# Fitting a nanobody to the strands and loops of an SsgA family protein

The site on this SsgA family sporulation and cell division regulator, from Streptomycetaceae, poses a problem of mixed chemistry. Its strands present a tryptophan and leucines beside an arginine and an aspartate, so a binder must cover greasy surface without stranding either charge. The binder here is a nanobody, and each chain is numbered sequentially. All structures and effects on binding come from computation, with nothing measured.

Target: MTTTFPQNLIDLTDGDNSVSVRALGPHPTEPGCFDAEIVVRTSFVTGRLWLFLSPRRLAEWRTTLDALAAGHDTTWMEPDSGPSFGIRLWGERECPEVVIEDESLSMVTVTVPIGLEADWLDEQRRLLQAFTETHGTGHG

Starting nanobody: QVQLVETGGGLVQPGGSLRLSCTASGFTVSTAVMTWYRQAPGKQRELVAVINSRDGSTNYTDSVRGRFTISRDNTKNMVYLQMNSLKPEDTAVYYCNVLGGSSWGQGTQVTVSS

Folding the sequences together gives this model.
Amino acid sequence: MTTTFPQNLIDLTDGDNSVSVRALGPHPTEPGCFDAEIVVRTSFVTGRLWLFLSPRRLAEWRTTLDALAAGHDTTWMEPDSGPSFGIRLWGERECPEVVIEDESLSMVTVTVPIGLEADWLDEQRRLLQAFTETHGTGHG
Amino acid sequence: QVQLVETGGGLVQPGGSLRLSCTASGFTVSTAVMTWYRQAPGKQRELVAVINSRDGSTNYTDSVRGRFTISRDNTKNMVYLQMNSLKPEDTAVYYCNVLGGSSWGQGTQVTVSS
Repeated sequence: MTTTFPQNLIDLTDGDNSVSVRALGPHPTEPGCFDAEIVVRTSFVTGRLWLFLSPRRLAEWRTTLDALAAGHDTTWMEPDSGPSFGIRLWGERECPEVVIEDESLSMVTVTVPIGLEADWLDEQRRLLQAFTETHGTGHG
Repeated sequence: QVQLVETGGGLVQPGGSLRLSCTASGFTVSTAVMTWYRQAPGKQRELVAVINSRDGSTNYTDSVRGRFTISRDNTKNMVYLQMNSLKPEDTAVYYCNVLGGSSWGQGTQVTVSS
């Protein structure tokens, strides 16, 4: 597999609304870490937030995917010093919602309903596996 | 070895200005997302400003927007914070870092009082 950037870690879309997390490149000072961004695209809102991906955050995303598969709503990256990324399986429109909070600068919360396909969790697991295979990470 | 050295702090009256400087070594600013944080006594360190050095895009916490300007000089490997219209609530120790970086400098004290 060829290592290129940007590379998707998370890609949630229904063709109209999307939320993705993508690595932009290796972090300049922290080994095993990446500069990354969250990207929101809808017909109404387009936005992005910069974030830091560490081996710990990657391991926590795997745990988050397991909790989602068990039917639990989740929050990835606790909202204490950067963005947080939540998934509600049963939102107000009876479809998944992605909840993104910028708790460091704008203090804005964006909730994006996404009509995800039945195999969306398998797709996210595949993206995580490909990411860890490409970069030799995932211990933790 | 990653090092960050902050300078330019001092005592200033309300409404005054200061320019903080951050000298980075051990990594290249031009490929980094650089930040300024501040920490007032008894409070948590808070993010104040960010610059993506690759394209120069910036963002700020609401309490300083329009008053503070983050900038960089990639050839000198430096980051700056121009602080205008200073208020007593801006009193803090100011730190620069790379976003997500674990190495911190000593910071530079800014005190705004009459």

The starting design is the current lead as the run begins. In CDR2, its R54 and D55 form salt bridges with target D35 and R48 respectively, while V50, N52 and S57 gather around target W50. CDR1 and CDR3 meet the target's H27–E30 loop, and the framework rests against the loop carrying target L105.

## L99A/S102Y

This pair is predicted to diminish binding. Binder L99 lies against target W50 and L51 and makes a backbone hydrogen bond to H27, while binder S102 hydrogen-bonds to target E30. Alanine gives up most of that hydrophobic reach, and tyrosine moves the hydroxyl far outward. Either could explain why the variant has no reliable pose.

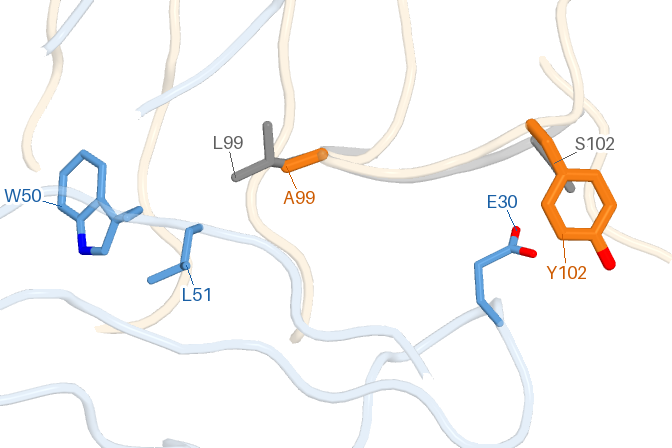
L99A/S102Y laid onto the earlier pose, with old side chains gray, new ones orange, and target E30, W50 and L51 blue. These views use one predicted model apiece and draw its polar contacts as dashes; the discussion ignores those that don't recur across predictions.

## F27W/S102H

Computed binding goes down. Tryptophan enlarges the binder ring that touches target T29, and histidine replaces the small hydroxyl serving target E30. Both may be too bulky beside this loop, though the placement is too uncertain to tell.

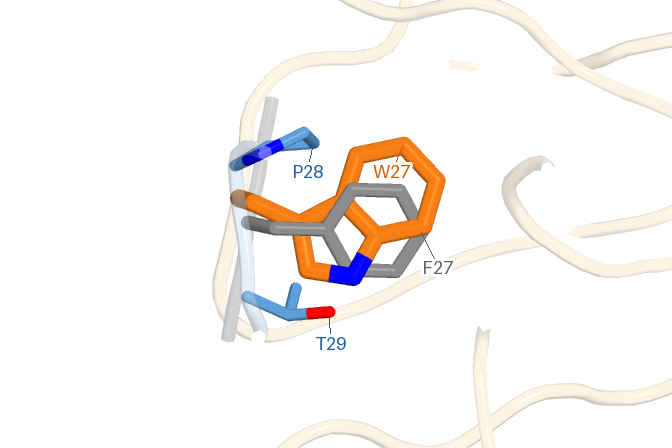
F27W with target P28 and T29.

## L99D/G100E

These edits are expected to hurt. Aspartate puts a charge where binder L99 covers target W50 and L51, and glutamate replaces a glycine that only grazes target H27, E30 and F52. No dependable pose emerges, plausibly because carboxylates are costly to bury and unwelcome near E30.

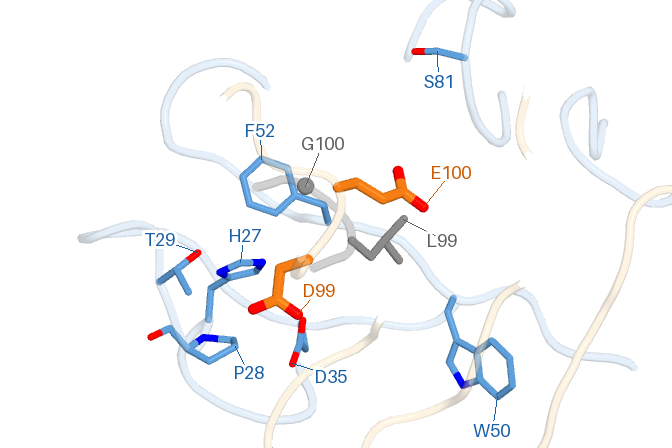
L99D/G100E laid onto the earlier pose, with target residues including H27, W50 and F52.

## S57D/G100K

Predicted binding falls. The binder trades the serine against target W50 for an acid and gains a long cation at position 100. The model cannot place this variant with confidence. Since both charges tried at 100 accompany a loss, room or backbone flexibility may matter more there than sign.

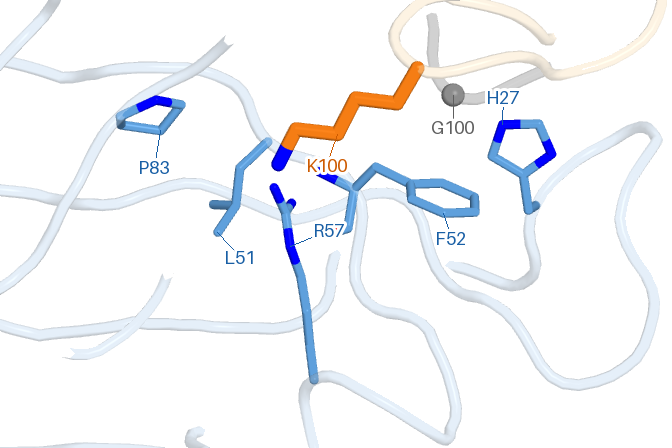
G100K laid onto the earlier pose, near target H27, L51, F52, R57 and P83.

## N52D/G101L

This pair is predicted to boost binding greatly. Binder N52 simply rests on target W50, whereas D52 keeps that contact, adds a hydrogen bond to W50 and forms a salt bridge with target R48. An almost identical shape now carries a charge that complements the arginine. Binder L101 packs against target E30, where glycine only brushed the loop.

Elsewhere, binder A32 gains contact with target P28, while binder V98 leaves target T29 and binder S102 loses its hydrogen bonding to target E30. The aspartate offers the clearer chemical explanation, but its share cannot be separated from the leucine's. Both edits carry forward in the current lead.

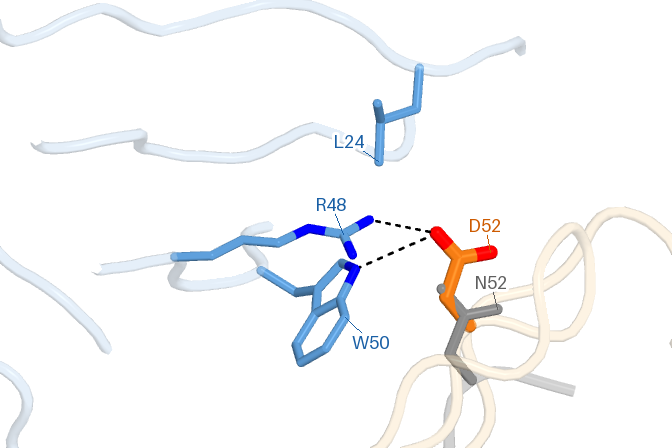
N52D with target L24, R48 and W50.

## S57L/L99Y

Computed binding drops sharply. In the current lead, binder S57 hydrogen-bonds to target R48 as well as touching W50, and a leucine side chain cannot make that bond. Tyrosine at binder 99 brings a longer, rigid ring to target W50 and L51. Crowding at either position could account for the lack of a credible pose.

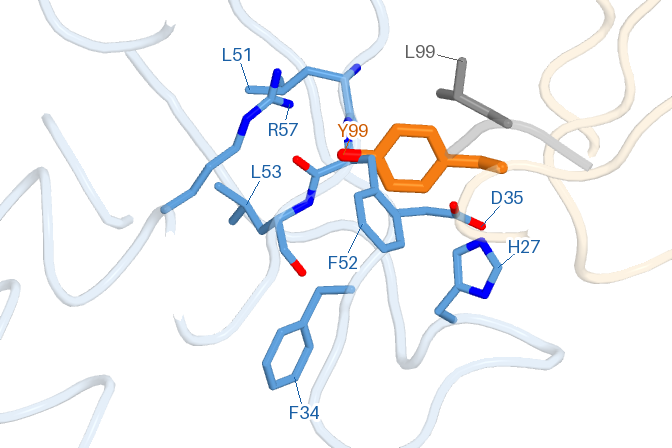
L99Y laid onto the earlier pose, with target residues including H27, L51 and F52.

## D52A/G100A

These alanines are expected to hurt badly. The binder loses the carboxylate that engages target R48 and W50, and gains a methyl where G100 skims target F52. The pose becomes unreliable. The missing polar bonds are a likely cause, although restricting the CDR3 backbone could contribute.

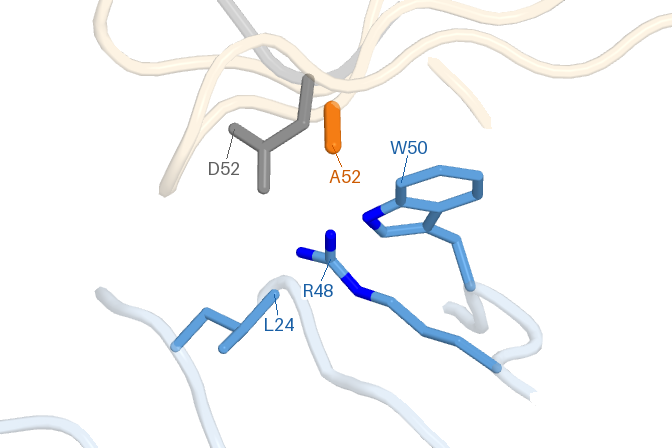
D52A laid onto the earlier pose, with target L24, R48 and W50.

## D52N/S57L

The variant is predicted to diminish binding severely. Asparagine keeps the shape of binder D52 without its charge, and leucine removes the hydroxyl of binder S57. Target R48 thus stands to lose both a salt bridge and a hydrogen bond, which may be why no convincing pose is found.

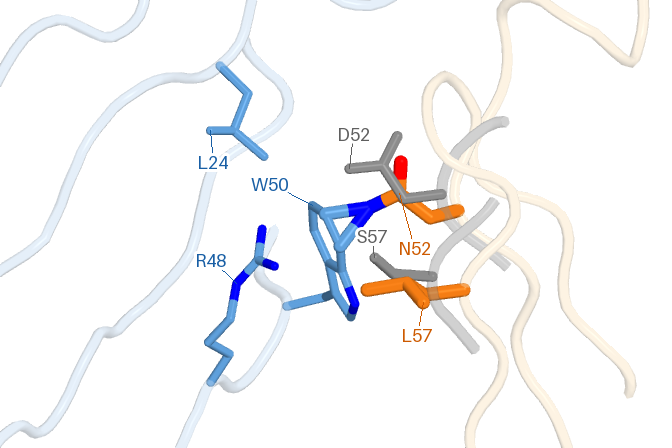
D52N/S57L with target L24, R48 and W50.

## A32F/R54G

Computed binding goes far down. Binder A32 sits against target P28, where a phenyl ring may not fit. Binder R54 lies along target L24 and pairs with D35, and glycine can do neither job. With no trustworthy pose, added bulk and lost contacts remain equally possible causes.

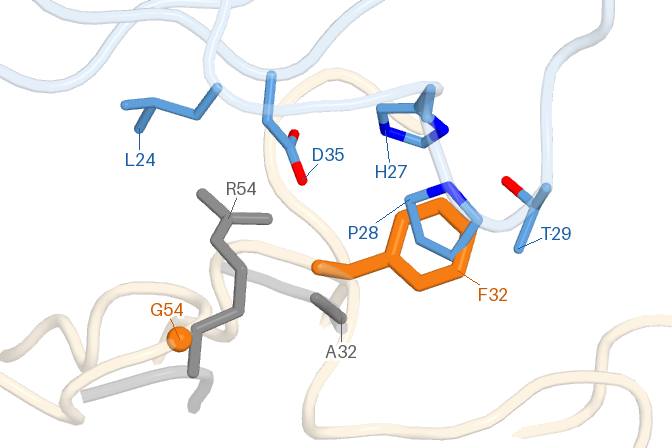
A32F/R54G laid onto the earlier pose, with target L24, H27, P28, T29 and D35.

## V33P/R54W

A large loss of binding is predicted. Binder V33 touches target D35 and W50, and proline there removes a backbone NH and constrains CDR1. Tryptophan at binder 54 might cover target L24, but it has no charge to offer D35. The variant's position on the target is left uncertain.

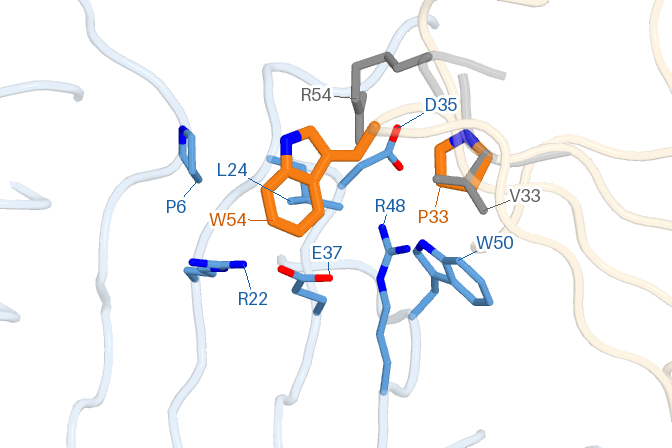
V33P/R54W laid onto the earlier pose, with target residues including L24, D35 and W50.

## V33I/S57G

This pair is expected to help. Binder I33 meets the same target residues as valine, D35 and W50, and its extra carbon may fill the space better. Binder G57 gives up the hydrogen bond to target R48 and only skims R48 and W50, so that bond is dispensable in this combination. The contacts do not clearly explain the gain or assign it to either edit. Both join the current lead.

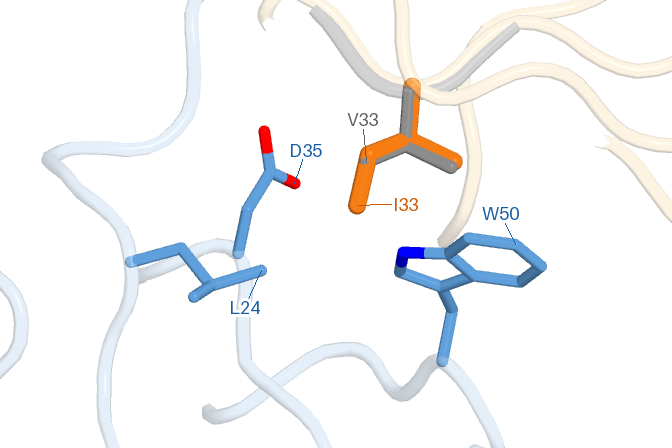
V33I with target L24, D35 and W50.

## F27Y/D52E

Computed binding falls steeply. Tyrosine adds a hydroxyl to the binder ring lying on target P28 and T29. Glutamate keeps the charge of binder D52 but lengthens its reach, perhaps overshooting the spot between target R48 and W50. Conservative as both edits look, the model finds no secure pose.

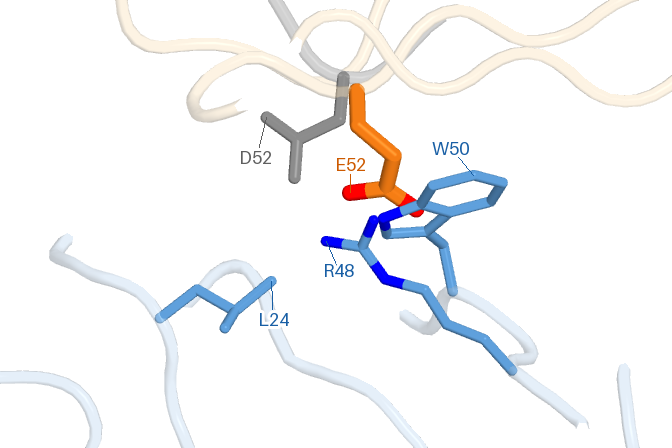
D52E laid onto the earlier pose, with target L24, R48 and W50.

## D52W/R54K

These edits are predicted to diminish binding greatly. Tryptophan replaces the binder's small partner for target R48 with a large neutral ring. Lysine keeps a positive charge for target D35 but lacks arginine's flat, multi-donor guanidinium. No pose is well supported, and the bigger chemical change at binder 52 may mask any effect of the lysine.

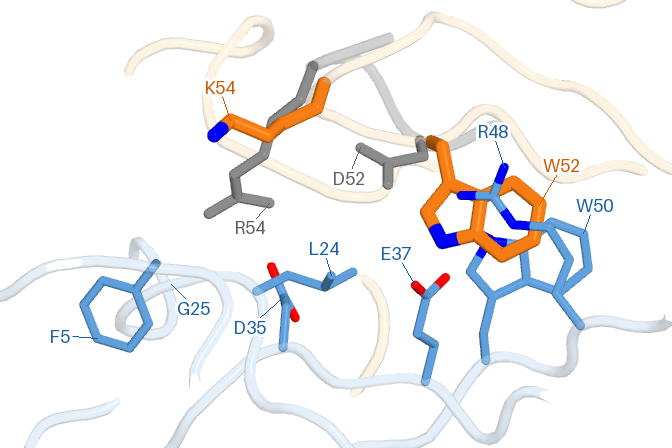
D52W/R54K with target residues including L24, D35, R48 and W50.

## I33V/D52N

Restoring these starting residues is expected to hurt considerably. The binder has less side chain against target D35 and W50, and no charge at 52 for target R48. The pose is no longer dependable, although the starting design docks with both residues. One possibility is that, with binder S57 now glycine, the interface leans harder on the aspartate.

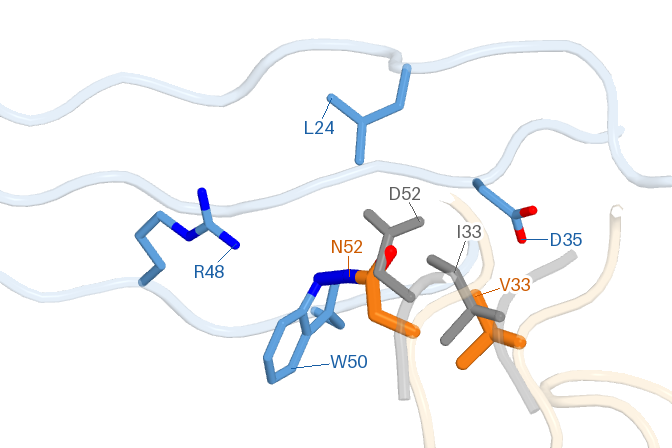
I33V/D52N with target L24, D35, R48 and W50.

## D52E/N59L

Computed binding goes down by a wide margin. The nanobody adopts a different pose: its E52 pairs with target R125 instead of R48, and its L59 touches target A70, whereas N59 rested on target L105. These contacts belong to a less favored arrangement, so they are no sign of a better local fit. Both variants with glutamate at 52 fare poorly, suggesting that length matters along with charge.

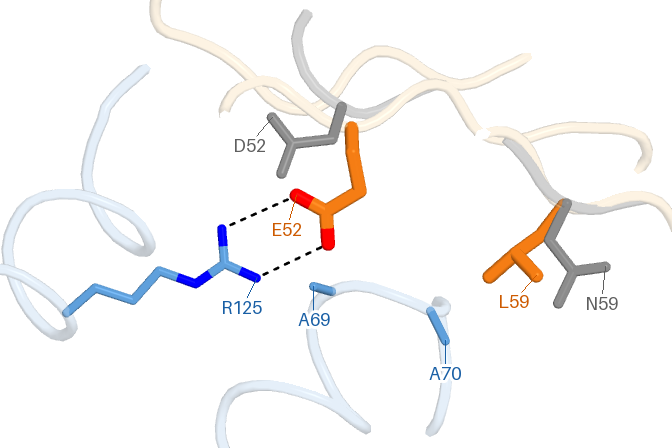
D52E/N59L with the old binder laid onto the new pose, beside target A69, A70 and R125.

## F27Y/I33Y

This pair is expected to hurt a great deal. Binder 27 again gains a hydroxyl beside target P28 and T29, while a long aromatic replaces binder I33 against target D35 and W50. The variant cannot be placed reliably. Overfilling at 33 is plausible, but F27Y is never tested alone and may share the blame.

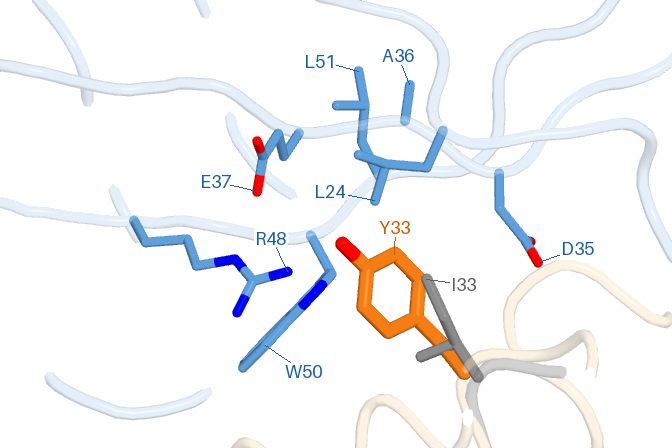
I33Y laid onto the earlier pose, with target residues including D35, R48 and W50.

## The resulting design: V33I/N52D/S57G/G101L

The best design overall carries these four edits. Its predicted binding is far better than that of the start, and its modelled interface is moderately confident.

Final nanobody: QVQLVETGGGLVQPGGSLRLSCTASGFTVSTAIMTWYRQAPGKQRELVAVIDSRDGGTNYTDSVRGRFTISRDNTKNMVYLQMNSLKPEDTAVYYCNVLGLSSWGQGTQVTVSS

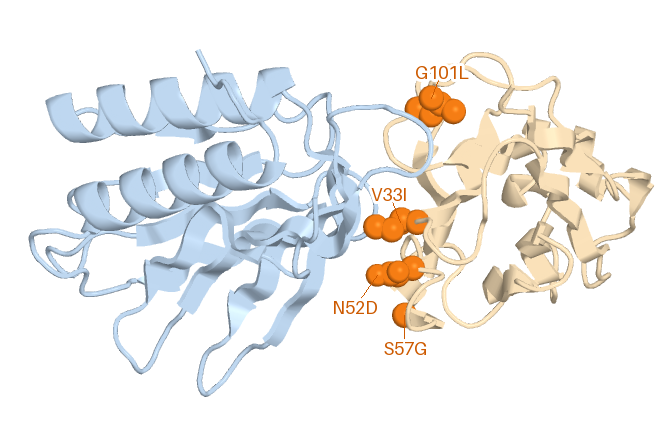
The final complex, with the target pale blue, the binder pale orange and side chains that differ from the start as orange spheres.

## What this target wants from a binder

The predictions favor aliphatic cover for target W50, supplied by binder I33, V50 and L99, with matched charges alongside. That means a short acid at binder 52 for target R48 and W50, D55 as a further partner for R48, and arginine at 54 for target D35 and L24. Binder 57 does best small.

Along the target's H27–E30 loop, the favored design uses V2, F27, A32, V98 and L101 for packing and the L99 backbone for a hydrogen bond, with glycine kept at 100. Binder L47, N59 and T61 hold target L105, with T61 also bonding to its backbone.

The predictions disfavor neutralizing or lengthening D52, replacing R54 or L99, adding a side chain at 100, and introducing larger aromatics at 27, 32 or 33. Because every variant changes two residues, these preferences are inferred from combinations, and whether any of the designs really binds remains unknown.